# Stepwise replacements in a minibinder against a stress-response A/B barrel protein

The target is a stress-response A/B barrel domain-containing protein from Microbacteriaceae.

Target sequence: MYTVVEHWTPTQLFIEASAQERESLFGKVGAAMPQLQAAGVTCLGWGRAQAAPNSTEHDWIAVWQMTSTAAVAEFFEAVAAAGWYDYFDQVNTLSELVPVPDALGQLMSV

Starting binder sequence: SLEDTPADQLTLEEVQKRRLYRLLAEARERRAAARAAAEPGGPTAGMTPGFVRQILRQAERLARQGVISQAELESIRAFFSQ

The predicted pose of the binder on its target:
């Protein structure tokens, strides 16, 4: 099980894009979702980033889970194919989550 | 080769390395197309700042992890600055 957290902010290209261009981009996103689900990609949700201590600099997050490395590959291929990164300044976190005691043990070794 | 290996047989690092190389290939295609169309724009002709930024961030992360070399990272940086 792999976890991806996307953090993004609209670029000038997205801000200047027409409603039709934005709808075209979002249509590609919507069209990719069934294939991603079949590959083992689950969307947990998208959200506006709220103020928090040591907040992300980005305006939005999305959280996803994936059942295999093949699903991870298919996910990032789909995001790039949609042209998402032309429109959004984005950073990604990719991880295989472990139980907290295992993570603490790893941290003791750094 | 990474391009020929099924993704379920790759590590996460290898999946991301392959993604980087595919993005670099697309960057080369976009720049060549822009230059063939006589478009101004220098080393990032045909590319948005967001597209360039994602490639550089990916390359920097993979270099920090030892997945690509520092020399390879500098070659990628040079592609976008020259």
């Amino acid at each position: 099980m792999y976890t991806v957290v996307e953090h993004w902010t609209p670029t000038q290209l997205f801000i200047e894009a027409s409603a039709q261009e934005r709808e075209s981009l979002f249509g590609k996103v919507g069209a990719a979702m069934p294939q991603l689900q079949a590959a083992g990609v689950t969307c947990l949700g998208w959200g506006r980033a709220q103020a928090a201590p040591n907040s992300t600099e980005h305006d939005w997050i999305a959280v996803w889970q994936m059942t295999s490395t093949a699903a991870v590959a298919e996910f990032f291929e789909a995001v790039a194919a949609a042209g998402w990164y032309d429109y959004f300044d984005q950073v990604n976190t990719l991880s295989e989550l472990v139980p907290v005691p295992d993570a603490l043990g790893q941290l003791m070794s750094v | 080769s990474l391009e020929d290996t099924p993704a379920d047989q790759l590590t996460l690092e290898e999946v991301q390395k392959r993604r980087l190389y595919r993005l670099l290939a697309e960057a080369r295609e976009r720049r060549a197309a822009a230059r063939a169309a006589a478009e101004p724009g220098g080393p990032t002709a045909g590319m948005t700042p967001g597209f360039v930024r994602q490639i550089l961030r990916q390359a920097e992360r993979l270099a920090r992890q030892g997945v690509i070399s520092q020399a390879e990272l500098e070659s990628i940086r040079a592609f976008f600055s020259q």

All structures and effects described here come from computation, not from experiment.

## Step 1: R22F and R53Q

The R22F and R53Q replacements are predicted to compromise affinity for the target. In the starting design, which is the first baseline, R22 in binder helix 1 forms a salt bridge with target E77. R53 in helix 2 forms another with target D89 and packs against it. Neither phenylalanine nor glutamine carries a charge to pair with these acids, and the variant has no reliable modelled pose. The starting design remains the baseline.

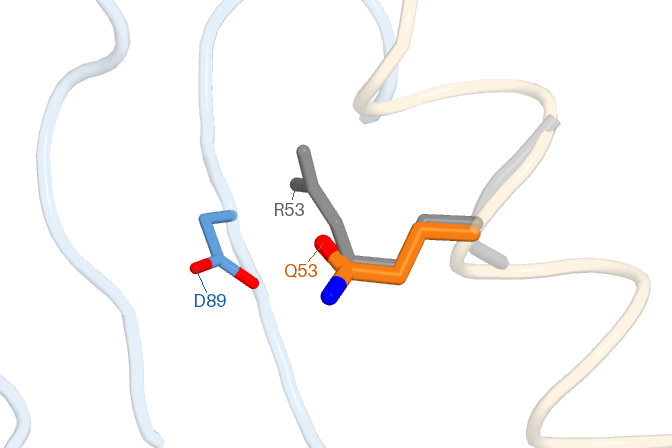
Binder R53Q beside target D89, with the old side chain gray, the new one orange and target residues blue. Only one of the repeated predictions is pictured each time, with dashes for its possible hydrogen bonds; only those that persist from model to model count as bonds in the text.

## Step 2: D8K and R53G

Relative to the baseline, D8K with R53G makes for a poorer predicted binder. The binder's loop residue D8 only grazes target T69 and A70, while R53G again removes a salt bridge to target D89. Glycine also tends to destabilize helices. The binding mode becomes uncertain, plausibly because of position 53, and neither replacement is kept.

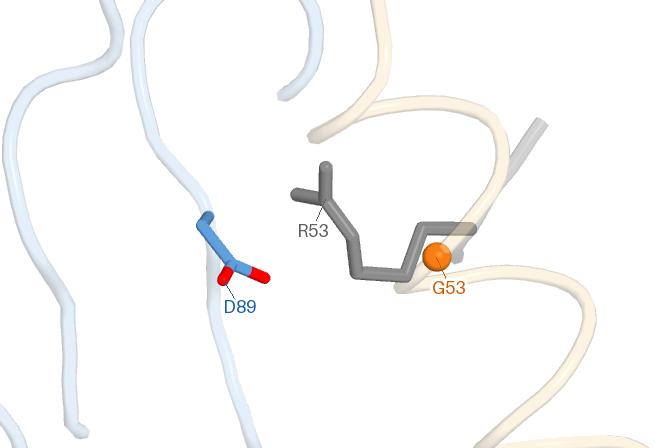
Binder R53G near target D89.

## Step 3: Q16L and G50S

Change: Q16L and G50S. Predicted effect on the binder's hold on the target: much tighter. In binder helix 1, Q16 packs against target F76 and L94, whereas leucine touches only L94 but offers it a fully nonpolar side chain. In helix 2, G50 hardly reaches target Y85, whereas serine hydrogen-bonds to the Y85 backbone and packs against target D89.

A better hydrophobic match and a new polar anchor could both contribute. The gain comes despite losing the backbone hydrogen bond from binder A7 to target T69 and the packing of binder R53 on D89. This variant becomes the baseline.

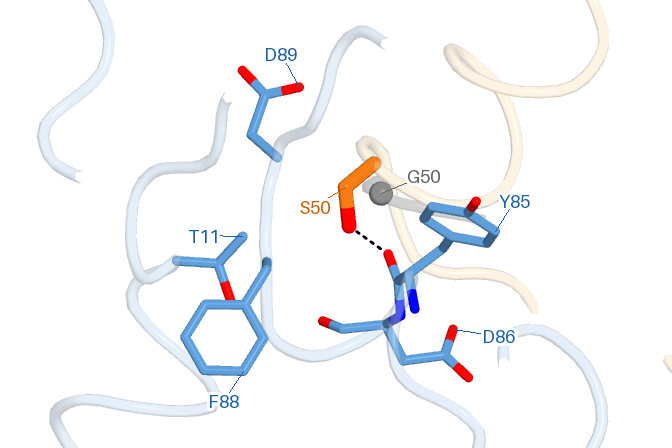
Binder G50S among target T11, Y85, D86, F88 and D89.

## Step 4: L12S and R22F

Relative to the baseline, L12S with R22F greatly weakens the predicted association. L12, in binder helix 1, nestles among target Y2, T69, V72 and L94, a largely nonpolar patch that a small, polar serine is unlikely to fill. R22F also gives up the salt bridge to target E77. The model cannot place this variant with confidence, and the pair is dropped.

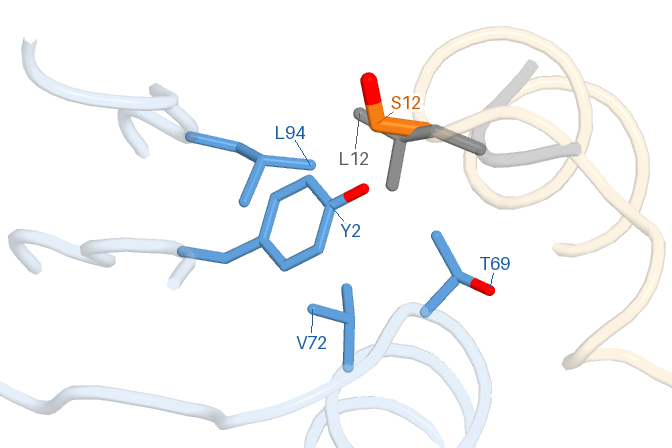
Binder L12S with target Y2, T69, V72 and L94.

## Step 5: D8N, L10Q and R57K

Mutant D8N, L10Q, R57K; predicted target binding sharply diminished. In the binder's opening loop, D8 brushes target A70 and L10 makes a backbone hydrogen bond to target T69. R57 in helix 2 does more, pairing with target D89, hydrogen-bonding to the Q90 backbone and packing against V91. Lysine keeps the charge but lacks the broad guanidinium group that may let arginine serve several partners. With no dependable pose, the cause stays open, and the baseline stands.

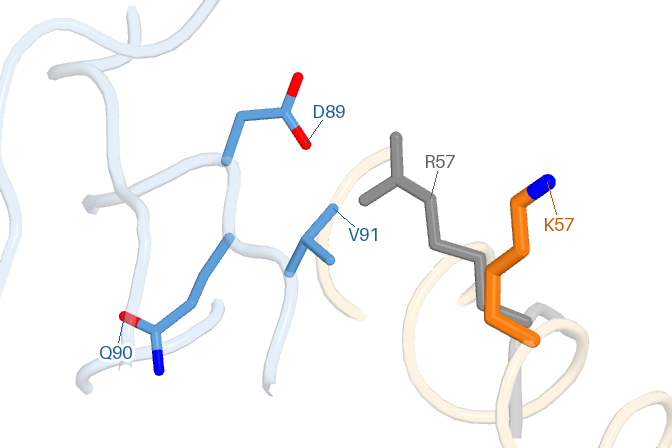
Binder R57K beside target D89, Q90 and V91.

## Step 6: T48S and Q54M

The T48S and Q54M replacements lower predicted affinity. T48, in the binder loop before helix 2, both hydrogen-bonds to and packs against target D86. Serine keeps the bond but, lacking the methyl group, loses the packing. In helix 2, methionine lies against target Y85 just as Q54 does. Binder A7 regains its bond to target T69 and binder R19 adds packing on target E77, so the lost threonine contact is the most visible cost. Neither replacement is kept.

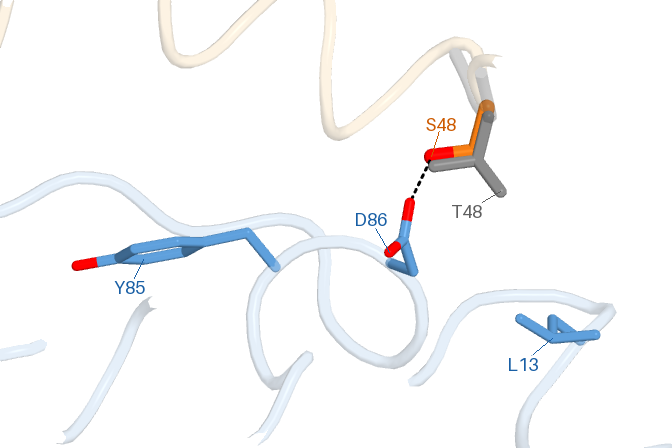
Binder T48S near target L13, Y85 and D86.

## Step 7: L12A and R30Y

Relative to the baseline, L12A with R30Y gives a much poorer predicted binder. Alanine is nonpolar but probably too short to span target Y2, T69, V72 and L94 as L12 does. Further along binder helix 1, tyrosine cannot reproduce the salt bridge from R30 to target D86. Either loss could explain why no convincing complex emerges. The baseline is unchanged.

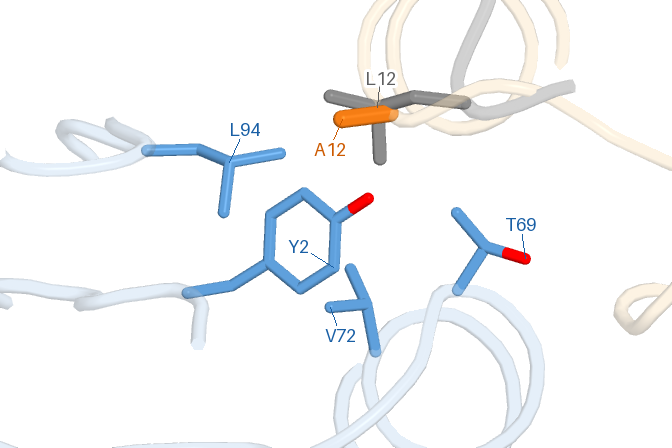
Binder L12A with target Y2, T69, V72 and L94.

## Step 8: L23K and Q54E

Change: L23K and Q54E. Predicted effect on the binder's hold: much looser. L23 in binder helix 1 has only marginal contact with target A80, while binder Q54 packs against target Y85. Glutamate brings a negative charge near a stretch of the target that includes D86 and D89, so repulsion is plausible. Lysine may also disturb the binder's own packing. The pose is too uncertain to settle this, and both are discarded.

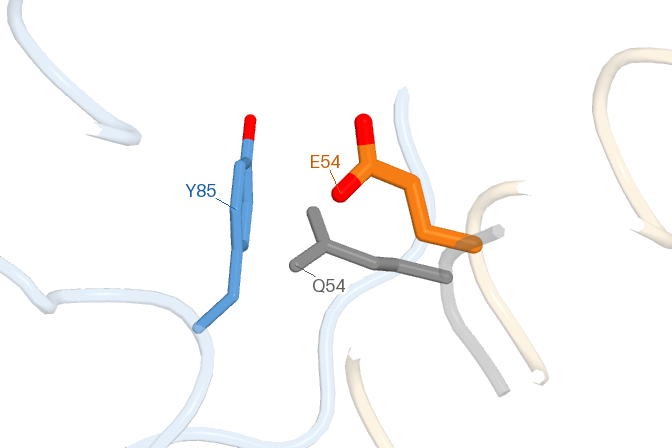
Binder Q54E beside target Y85.

## Step 9: T11L and T48R

Relative to the baseline, T11L with T48R is expected to weaken the association severely. Binder T11 scarcely meets target T69, but it lies just before helix 1, where threonine often caps a helix and leucine cannot. At binder position 48, arginine complements the charge of target D86 yet is much longer than the threonine that fits against it. No trustworthy pose results, and the baseline stays.

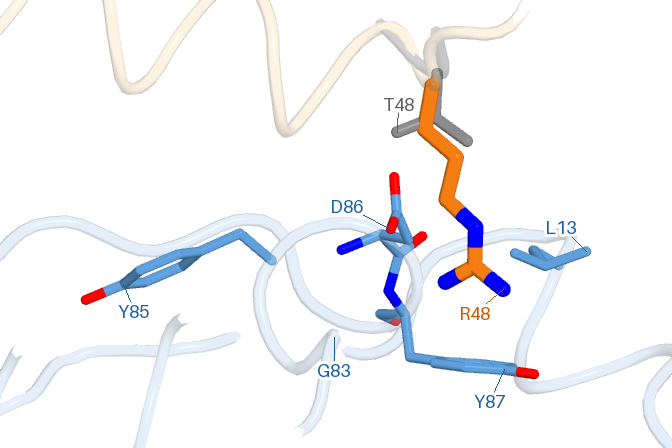
Binder T48R, laid onto the earlier design's pose, with target L13, G83, Y85, D86 and Y87.

## Step 10: K17R and Q54M

Mutant K17R, Q54M; predicted target binding preserved. Neither lysine nor arginine at position 17 in binder helix 1 engages the target steadily, and M54 keeps the packing on target Y85. Elsewhere, binder A7 gains its bond to target T69 and binder R19 packs on target E77, while binder L12 loses touch with T69. Methionine appears tolerated, which points toward T48S as the liability in step 6. The pair is not adopted.

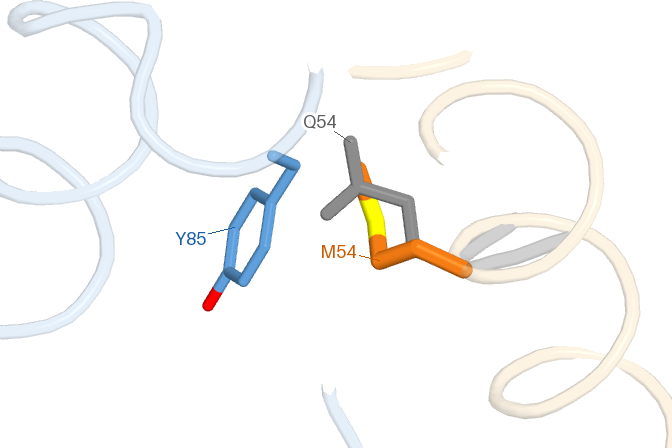
Binder Q54M beside target Y85.

## Step 11: R22K and F51M

The R22K and F51M replacements are predicted to compromise affinity heavily. Binder R22 packs against target E77 and pairs with its charge, a geometry that lysine may not reproduce. F51, in binder helix 2, makes a backbone-to-backbone hydrogen bond with target Y85. Methionine could make the same bond, but the phenyl ring may help hold that backbone in place. The variant lacks a well-defined binding mode and is set aside.

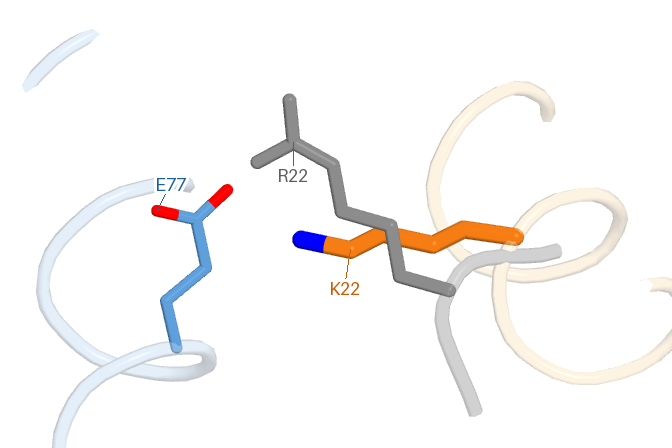
Binder R22K beside target E77.

## Step 12: A38G and Q54M

Relative to the baseline, A38G with Q54M yields a roughly equivalent predicted binder. Position 38 lies in a binder loop and has no lasting target contact as either residue. M54 again rests against target Y85. Binder A7 recovers its bond to target T69, while binder L12 and R22 lose packing on target T69 and E77, respectively. These shifts have little net effect, and the baseline is retained.

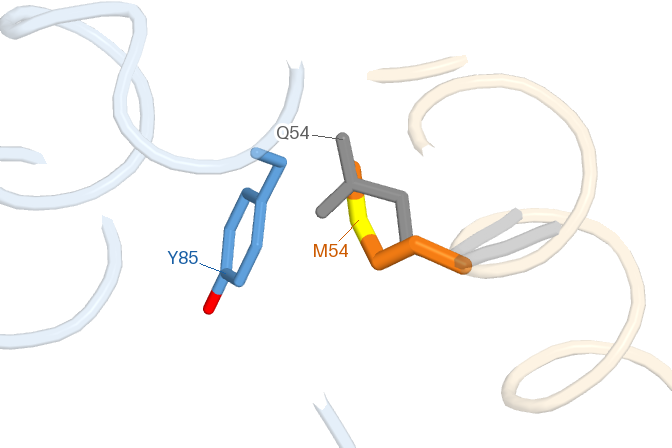
Binder Q54M next to target Y85.

## Step 13: R19K and T48R

Change: R19K and T48R. Predicted effect on the binder's hold: far looser. R19, in binder helix 1, packs against target F76 and forms a salt bridge with target E77. Lysine conserves the charge but may lie differently against the ring. T48R again replaces the compact contact with target D86. The binder cannot be positioned reliably, and since step 9 shares T48R, this says little about lysine itself. Neither is carried forward.

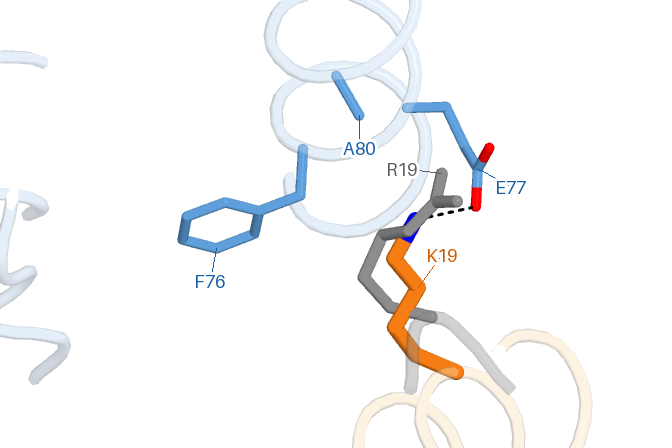
Binder R19K near target F76, E77 and A80.

## Step 14: L12W, V15L and F51I

Relative to the baseline, L12W, V15L and F51I together greatly weaken the predicted association. The first two add bulk to one face of binder helix 1, where L12 already meets four target residues and V15 packs against target A73. Tryptophan in particular may overfill the patch. F51I puts a beta-branched side chain on the binder residue whose backbone bonds to target Y85. No credible pose is available to separate these effects, and all three are dropped.

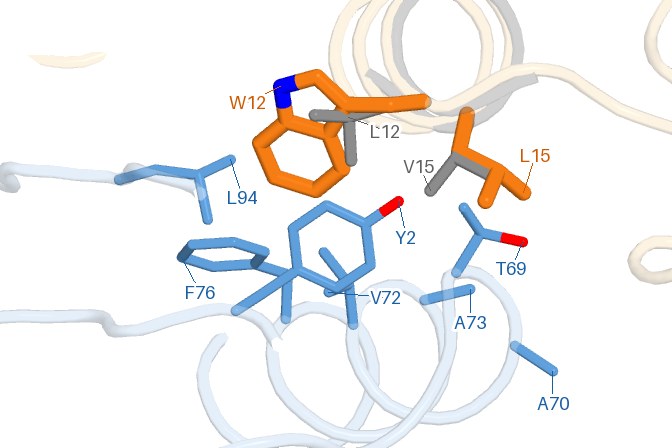
Binder L12W and V15L, laid onto the earlier design's pose, with target Y2, T69, A70, V72, A73, F76 and L94.

## Step 15: T48R and F51Y

Mutant T48R, F51Y; predicted target binding diminished. This time R48 can be placed: it packs against target L13 and D86, but loses the threonine's hydrogen bond to D86 and forms no salt bridge. Binder Y51 retains the backbone bond to target Y85. At target T69, binder A7 gains a bond and binder L12 loses packing. Taken with step 6, this suggests that position 48 benefits from both the hydroxyl and the methyl of threonine. The baseline stands.

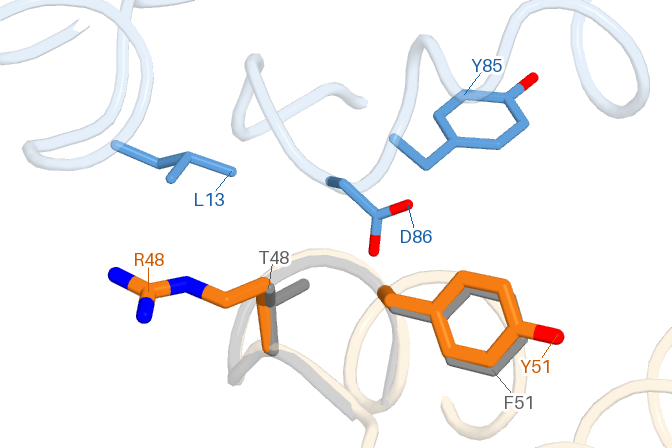
Binder T48R and F51Y with target L13, Y85 and D86.

## Step 16: V15L and R19T

The V15L and R19T replacements sharply reduce predicted affinity. Binder L15 extends the valine's contact with target A73 to include T69 and V72. The short T19, however, holds neither target F76 nor E77. Binder L10 also loses its backbone bond to T69, and binder R22 its packing on E77. Vacating position 19 may be the cost, or the larger leucine may nudge helix 1 out of place. Neither is kept.

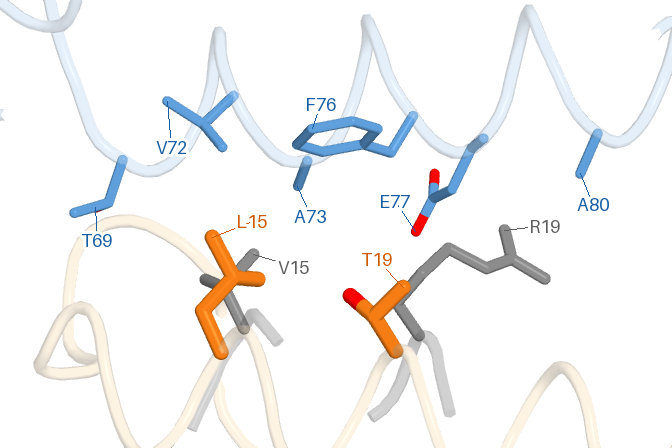
Binder V15L and R19T with target T69, V72, A73, F76, E77 and A80.

## Step 17: A33E, Q54M and Q58F

Relative to the baseline, A33E, Q54M and Q58F make a better predicted binder. Position 33 in binder helix 1 and position 58 in helix 2 have no steady target contact before or after, and M54 keeps the packing on target Y85. Packing on target E77 passes from binder R22 to R19. The contacts do not explain the gain. Since Q54M made little difference in steps 10 and 12, E33 or F58 may act indirectly. All three enter the baseline.

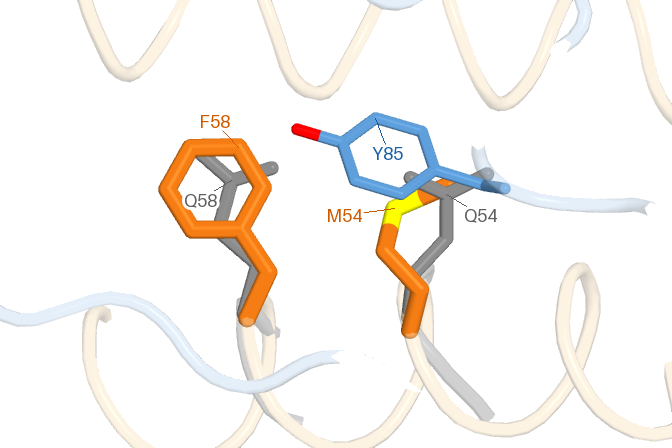
Binder Q54M and Q58F with target Y85.

## Step 18: R19Q and M54Y

Change: R19Q and M54Y. Predicted effect on the binder's hold: tighter. Binder Q19 gives up the salt bridge and packing with target E77 but, unlike threonine, still reaches target F76. Binder Y54 keeps the packing on target Y85 and adds hydrogen bonds to Y85 and N92, while binder R57 loses its bond to the target Q90 backbone.

Tyrosine's combination of ring and hydroxyl plausibly drives the gain, although the two replacements are not tested apart. A positive charge at position 19 appears dispensable in this setting. This variant becomes the baseline.

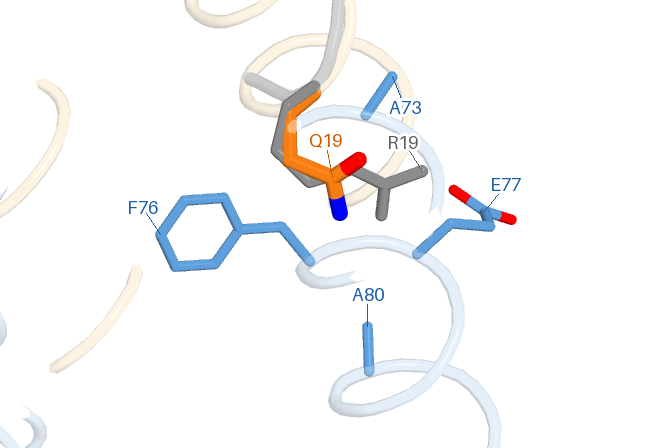
Binder R19Q near target A73, F76, E77 and A80.

## Step 19: L12I, S50F and R53Y

Relative to the baseline, L12I, S50F and R53Y weaken the predicted association. Binder I12 keeps the contacts with target Y2, V72 and L94 and adds T69. In this baseline, binder S50 hydrogen-bonds to the backbone of target Y85 and D86, and phenylalanine trades those bonds for packing on target T11 and D89. Binder Y53 loses the salt bridge to D89 and finds no other steady partner. The polar losses in helix 2 are the likelier cause, and the baseline is retained.

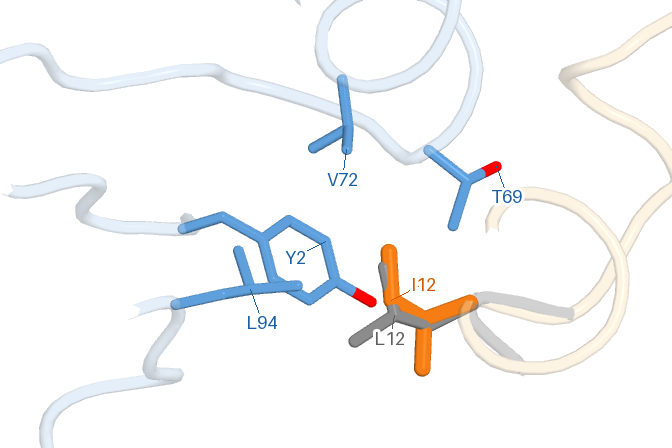
Binder L12I with target Y2, T69, V72 and L94.

## The final design

The best design is the one from step 18, which carries Q16L, R19Q, A33E, G50S, Q54Y and Q58F relative to the start. It has a confidently modelled interface and is predicted to bind far better than the starting design.

Final binder sequence: SLEDTPADQLTLEEVLKRQLYRLLAEARERRAEARAAAEPGGPTAGMTPSFVRYILRFAERLARQGVISQAELESIRAFFSQ

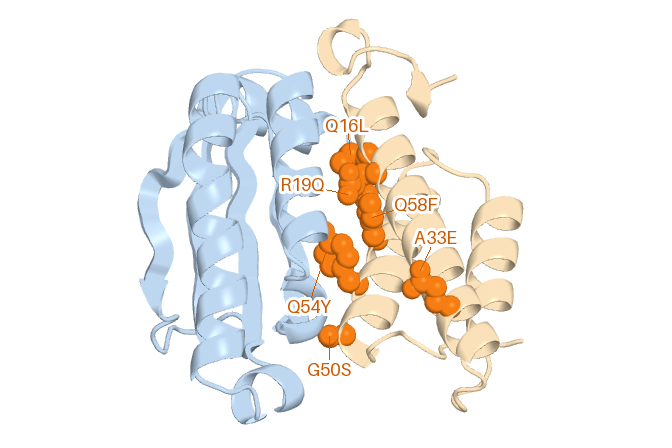
The final complex, with the target pale blue, the binder pale orange and side chains that differ from the start as orange spheres.

## What this target wants from a binder

Because every step combines replacements, preferences at single positions are inferences. Along binder helix 1, the predictions favor medium-sized nonpolar residues: L12 against target Y2, V72 and L94, V15 against T69 and A73, and L16 against L94. Position 19 seems to need a side chain that packs on target F76, with or without a charge. The backbone of binder A7 and L10 anchors the preceding loop to target T69.

Around target Y85, the predictions favor well-placed hydrogen bonds. Binder T48 bonds to and packs on target D86, the small S50 bonds to the Y85 and D86 backbone, and the F51 backbone bonds to that of Y85. Binder Y54 packs on Y85 and bonds to both it and target N92. Arginines suit the target's acids, with binder R22 facing E77, R30 facing D86, and R53 and R57 facing D89.

The predictions disfavor variants that replace those four arginines, including the lysine swaps tried at 22 and 57. They also argue against very small or very large residues at binder position 12, a short side chain at 19, serine or arginine at 48, a bulky ring at 50 and a negative charge at 54.